# A minibinder against a Roseobacter DUF2383 domain-containing protein

The starting design was a 69-residue helical minibinder, modeled against the helices of a DUF2383 domain-containing protein from Roseobacter. All structures and binding outcomes here were computed, and none came from an experiment.

Target: MNKENTSFHVGSDAERALQTLMTRVEDVRQGMERLVEEAKEDFEPVAEEFRELHEKHAAQLRSKLAEHGFDVEEGGSFMAKVHETVIAARSHFSHIDQNILASVRNGEQHVLNAFDDAINKVENDTLRDALKSMRSELRDCVERTRNLG

Starting design: SSELRRLTVAMVRILRSQGMSREETRDFFRRMHEEAKSDPGLRALLGIKEATPATLRLFLETVDEVYAQ

Binder helix 1 laid L7, A10, M11, I14 and L15 along the target surface from T85 to H92, while binder R6 rested on target F93 and binder Q18 hydrogen-bonded to target K81. Helix 2 covered target F78, M79, K81 and V82. From helix 3, binder L42 met target M79, and binder L45 met target H83 and V86. Each mutant was made from, and compared with, the best design so far, called the template. All changes refer to the binder.

## Helices 1 and 2

For E3Q/S38T, the predicted binding was about the same, and the template was kept. Neither position, in helix 1 and helix 2 respectively, held a steady target contact before or after, which probably explained the tolerance.

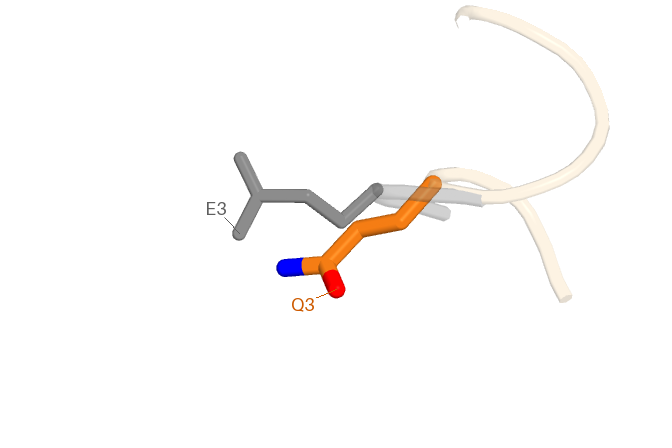
E3Q, with no target residue near enough to draw; close-ups show old side chains in gray, new ones in orange and target residues in blue. Only one of the repeated predictions is pictured each time, with dashes for its possible hydrogen bonds; a bond that most other predictions lack is treated as absent in the text.

L7P/E35D was modeled as impairing binding and was not retained. Binder L7 had lain against target V86, A89 and R90, and binder E35 against target M79. The mutant could not be placed reliably. Proline may have disrupted helix 1, although the shorter acid in helix 2 could also have contributed.

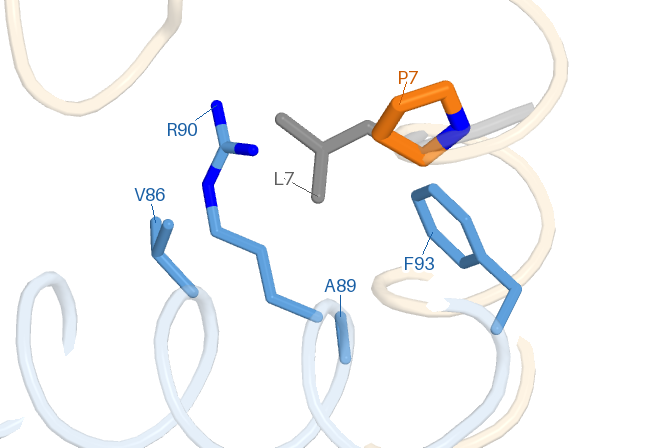
L7P overlaid on the template's pose, beside target V86, A89, R90 and F93.

A10Y/F28I/A44N seemed unfavorable to predicted binding and left the pose uncertain. Binder A10 had touched target A89, binder F28 had spanned target F78, K81 and V82, and binder A44 had grazed target N106. Crowding by tyrosine and loss of the phenylalanine ring were both plausible causes.

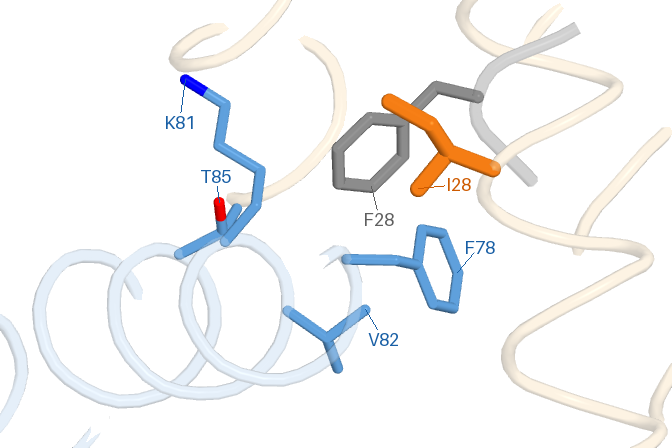
F28I with target F78, K81, V82 and T85.

The prediction for R6M/L7G/M11L was a gain, making it the template. In helix 1, M6 and G7 made only light contacts, giving up the former packing on target F93 and on target V86, A89 and R90, respectively. Binder L11 kept target T85 and V86 and reached F93, a suitable partner for an aliphatic side chain.

Elsewhere, binder A10 moved from target A89 to H92, and binder E35 gained a salt bridge to target R24 and contact with F78. Binder L45 lost target H83 and a backbone hydrogen bond to R90. No single change could be credited.

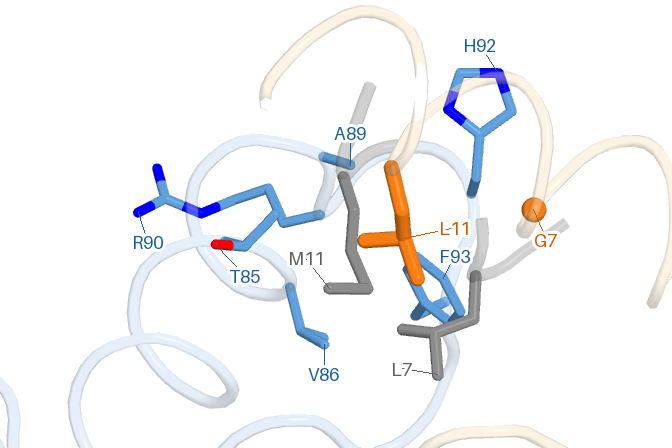
M11L and L7G with target T85, V86, A89, R90, H92 and F93.

G7L/D39G appeared to enhance binding in the model and became the template. The restored leucine covered target A89, R90 and F93. In the loop before helix 3, binder D39 had hydrogen-bonded to target S103 and touched N106, whereas G39 only brushed target D27.

The pose shifted. Binder M6 reached target F93, while binder A10 and L11 settled on target A89, losing H92 and F93 respectively; binder M32 left target F78. Added nonpolar packing or a more pliable loop may have outweighed the lost hydrogen bond.

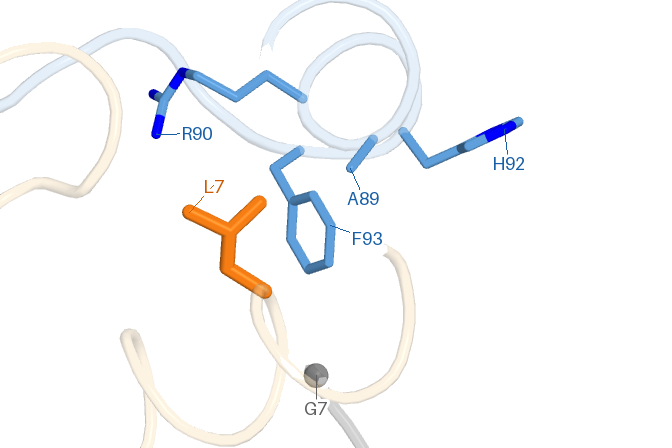
G7L with target A89, R90, H92 and F93.

## The contacts along target F78 to F93

M6A/F28Y/L45M seemed strongly unfavorable to predicted binding, and no dependable pose emerged. It shortened binder M6 beside target F93 and added a hydroxyl to the ring lying on target F78, K81 and V82. It also replaced binder L45, which had fitted against target G31, R34 and H83, with a more flexible chain. Any of these could have loosened the fit.

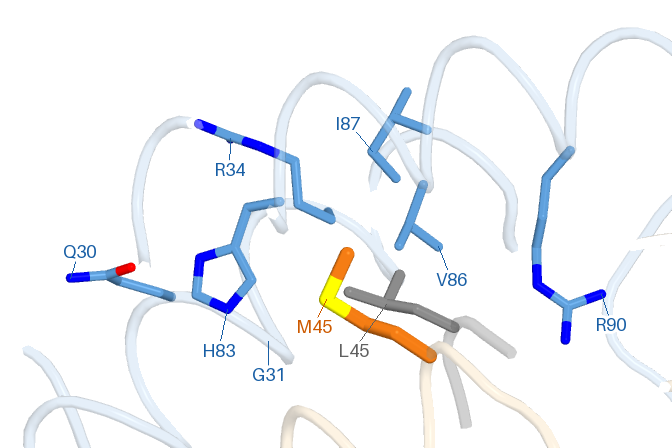
L45M with target Q30, G31, R34, H83, V86, I87 and R90.

The computed outcome for L7V/I14M/L15R was a large loss, with no reliable placement. Binder L7 had covered target A89, R90 and F93, binder I14 target T85, A88 and A89, and binder L15 target T85. Valine favors helices less than leucine does, and arginine brought a positive charge near target K81; either may have hurt.

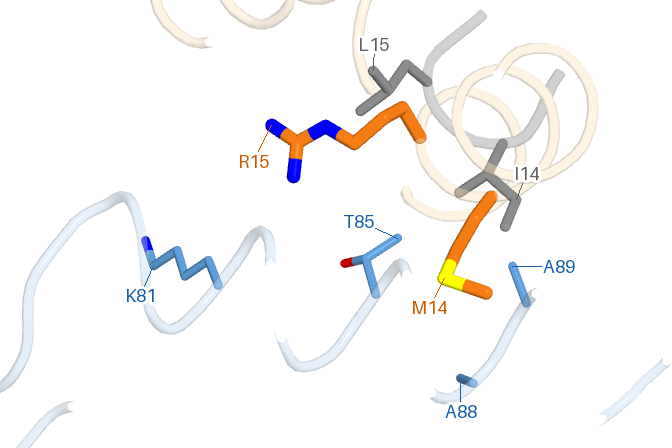
I14M and L15R with target K81, T85, A88 and A89.

I14H/R31F was modeled as greatly impairing binding, and its pose was unresolved. Polar histidine probably suited the small side chains of target T85, A88 and A89 less well than isoleucine had. In helix 2, binder R31 had leaned on target F78, and offering an aromatic partner there did not rescue the mutant.

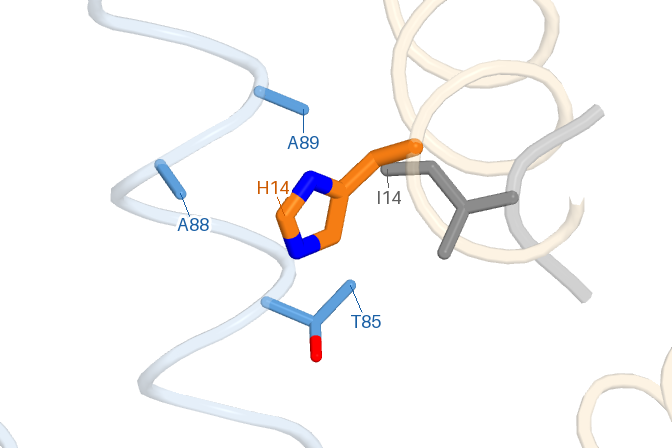
I14H with target T85, A88 and A89.

L7S/A10M seemed unfavorable to predicted binding, although a pose was retained. Binder S7 hydrogen-bonded to the backbone of target H92 and kept F93, but gave up A89 and R90. Binder M10 met target H92 instead of A89 and F93. Binder K49 gained target N99, while binder M6, E35 and L42 lost target F93, F78 and M79, respectively. The new contacts apparently did not repay the lost packing.

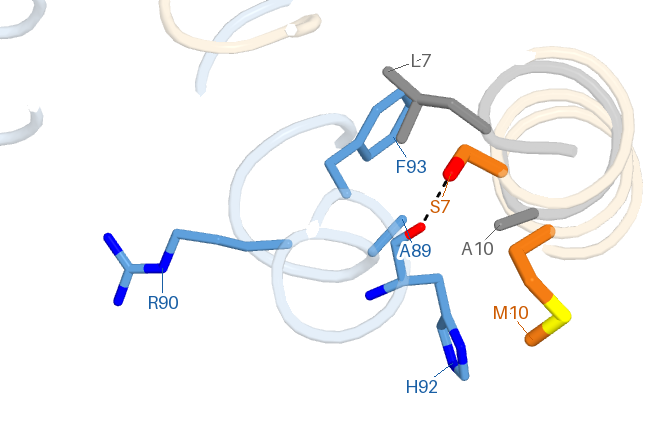
L7S and A10M with target A89, R90, H92 and F93.

For A10M/I14Y/P40G, the prediction was a large loss and an uncertain pose. Binder A10 and I14, which had shared target A89, both became bulkier and may have crowded helix 1. Glycine also removed the rigid ring of binder P40, which had seated helix 3 against target V28, V104 and G107.

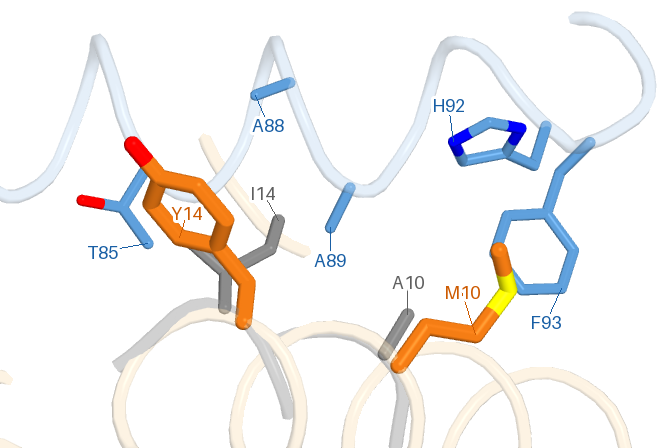
I14Y and A10M overlaid on the template's pose, beside target T85, A88, A89, H92 and F93.

## Helix 3 and the loops

L45I/I48F appeared to impair modeled binding severely and gave no trustworthy pose. Besides packing on target G31, R34 and H83, binder L45 had made a backbone hydrogen bond to target R90. Loop residue I48 of the binder had only skimmed target I100. Both replacements were hydrophobic, suggesting a problem of shape or size.

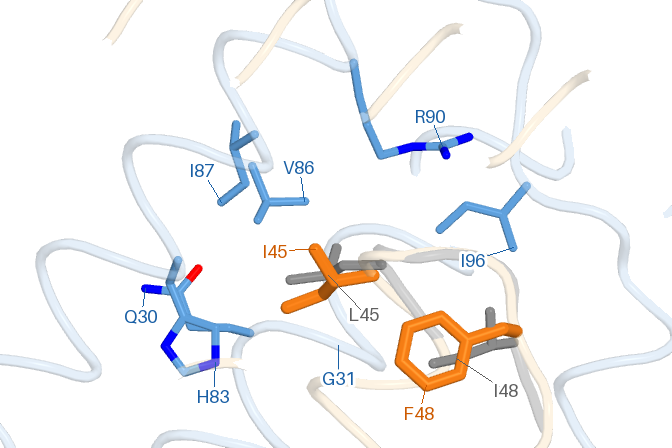
L45I and I48F overlaid on the template's pose, beside target Q30, G31, H83, V86, I87, R90 and I96.

M20E/R43T seemed highly unfavorable to predicted binding, with no settled placement. Binder M20, in a loop, had made only slight contact with target K81, as had binder R43, in helix 3, with target G107. These marginal contacts did not explain the result.

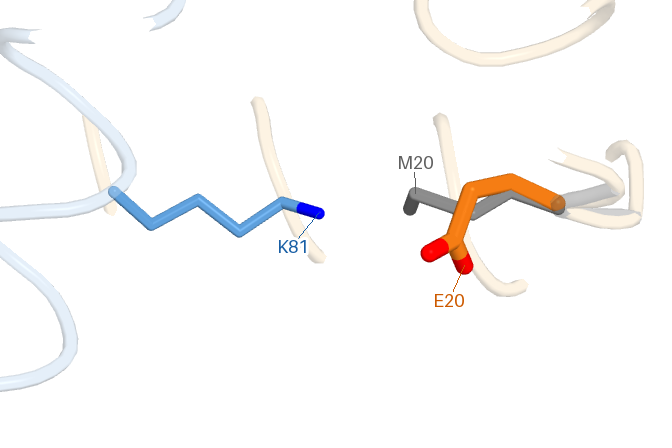
M20E overlaid on the template's pose, beside target K81.

The predicted effect of L15Y/K49E was a large loss, and the pose became doubtful. Tyrosine may have been too bulky where binder L15 had met target T85. The charge reversal affected a loop residue that had only grazed target N99, I100 and S103, and its share was unclear.

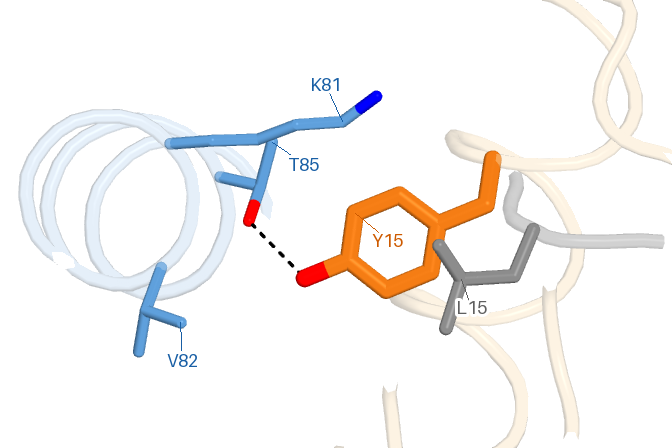
L15Y with target K81, V82 and T85.

S38T/G39N was modeled as sharply impairing binding and could not be positioned with confidence. Binder S38 had lightly touched target R24 and H110, and binder G39 target D27. Because S38T had been tolerated in the starting design, suspicion fell on the loss of glycine's backbone freedom, although the template had changed since then.

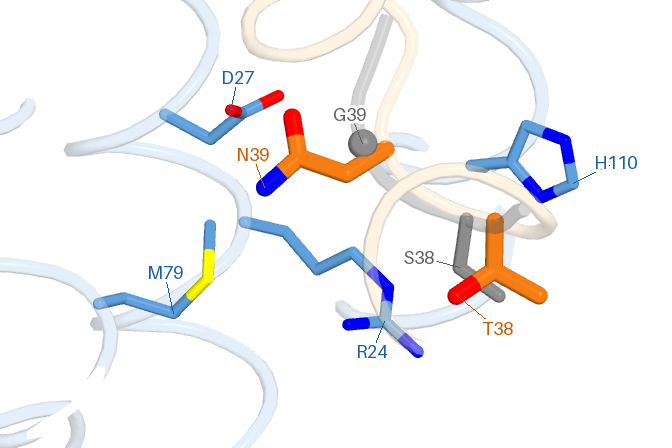
S38T and G39N overlaid on the template's pose, beside target R24, D27, M79 and H110.

L7G/A44V seemed favorable to predicted binding and was adopted as the template. Binder A44 had packed only on target L35, whereas valine also reached target G31, I100 and V104, apparently filling a nonpolar hollow. Binder G7 traded leucine's packing for a hydrogen bond between its backbone and that of target H92.

Binder L4 and L11 took over target F93 from binder M6, binder A10 moved from target A89 to H92, and binder L45 lost its hydrogen bond to target R90. Position 7 had now accompanied gains as both leucine and glycine, so its preference may have depended on the other changes.

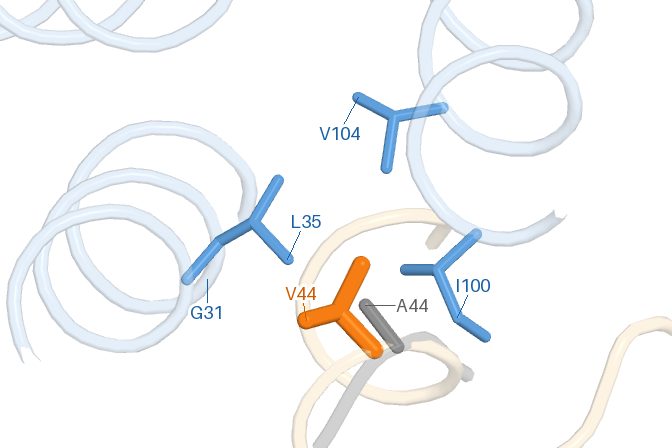
A44V with target G31, L35, I100 and V104.

## The helix 1 and 2 faces and the start of helix 3

For E3M/L11H/R43L, the prediction was a large loss, without a credible pose. Binder E3 had only brushed target H92 and F93, and binder R43 target S103 and G107. Binder L11 had been nested among target T85, V86, A89 and F93, making the polar histidine the likeliest cause.

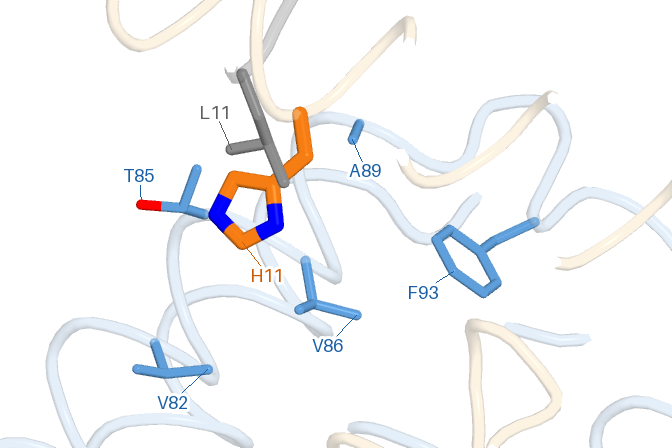
L11H with target V82, T85, V86, A89 and F93.

L4I/A10G/F28W appeared to weaken modeled binding greatly, leaving the pose undetermined. Binder L4 had rested on target F93, and binder A10 on target H92. Glycine removed that methyl group and may have destabilized helix 1, while tryptophan may have overfilled the site at target F78, K81 and V82.

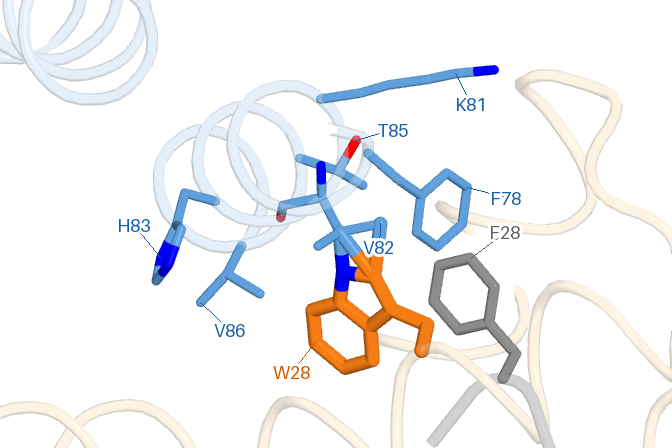
F28W with target F78, K81, V82, H83, T85 and V86.

F28Q/K37P seemed very unfavorable to predicted binding and yielded no reliable pose. Glutamine replaced the ring on target F78, K81 and V82 with a polar chain. Proline may have distorted the end of helix 2, where the backbone of binder K37 had hydrogen-bonded to target H110.

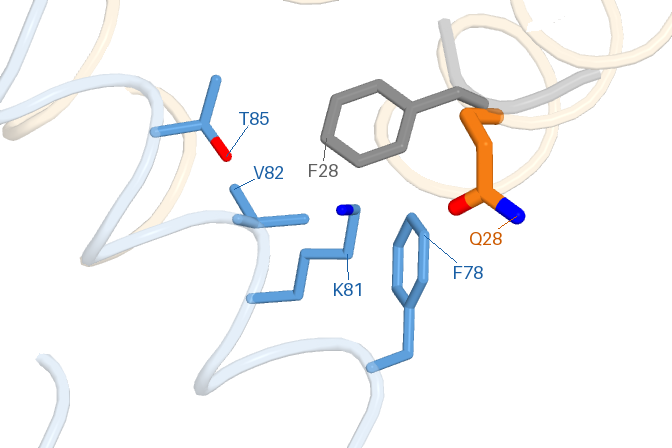
F28Q overlaid on the template's pose, beside target F78, K81, V82 and T85.

The computed outcome for K37R/R43E was a large loss, with uncertain placement. Arginine could in principle have kept the backbone bond to target H110, and binder R43 had made only glancing contact with target S103 and G107. The contacts offered no clear explanation.

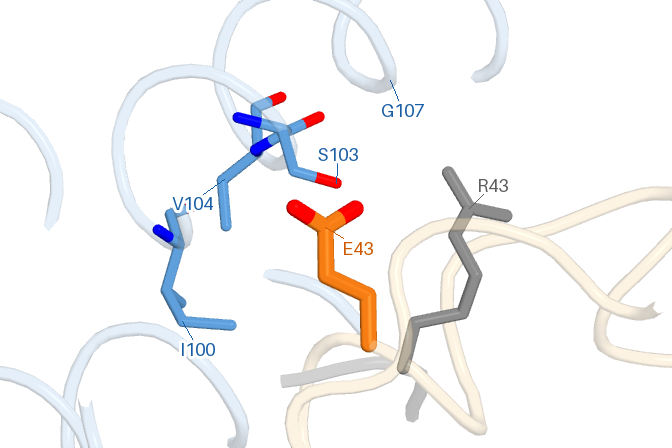
R43E overlaid on the template's pose, beside target I100, S103, V104 and G107.

## The whole interface

The best design carried R6M/L7G/M11L/D39G/A44V. Its predicted binding was far better than that of the starting design, and its interface was modeled with confidence.

Final design: SSELRMGTVALVRILRSQGMSREETRDFFRRMHEEAKSGPGLRVLLGIKEATPATLRLFLETVDEVYAQ

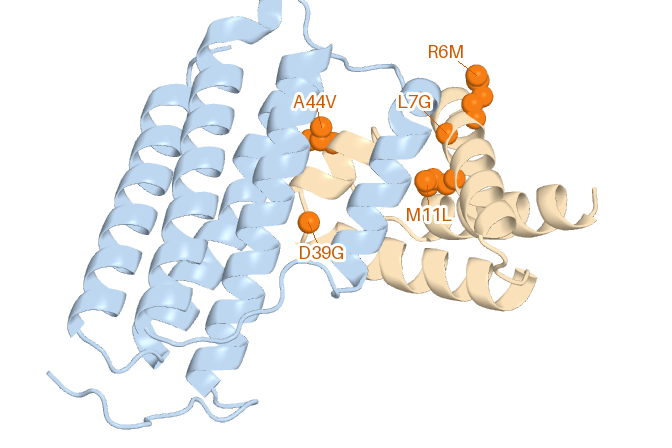
The final complex, with the target in pale blue, the binder in pale orange and side chains differing from the start as orange spheres.

The predictions favored closely fitting nonpolar side chains along the target's F78 to F93 stretch. Binder L11, I14 and L15 covered target T85 to A89, binder L4, L11 and L46 shared target F93, and small residues at binder positions 7 and 10 lay against target H92. Binder F28 covered target F78, K81 and V82; every mutant replacing it, whether with isoleucine, tyrosine, tryptophan or glutamine, fared worse.

On helix 3, the predictions favored proline at 40 against target V28 and G107, valine at 44 against target G31, L35, I100 and V104, and leucine at 45 against target R34, H83 and I87, preceded by a loop glycine at 39. Hydrogen bonds joined binder Q18 to target K81, binder S38 to target R24, the binder K37 backbone to target H110, and the binder G41 and L42 backbones to target D27.

The predictions argued against polar residues at binder positions 11, 14 and 28, extra bulk at 10, 14 and 15, and new prolines in helices. Replacing binder R43 also accompanied large predicted losses despite its slight contact. Because every mutant combined changes, these preferences remained inferences.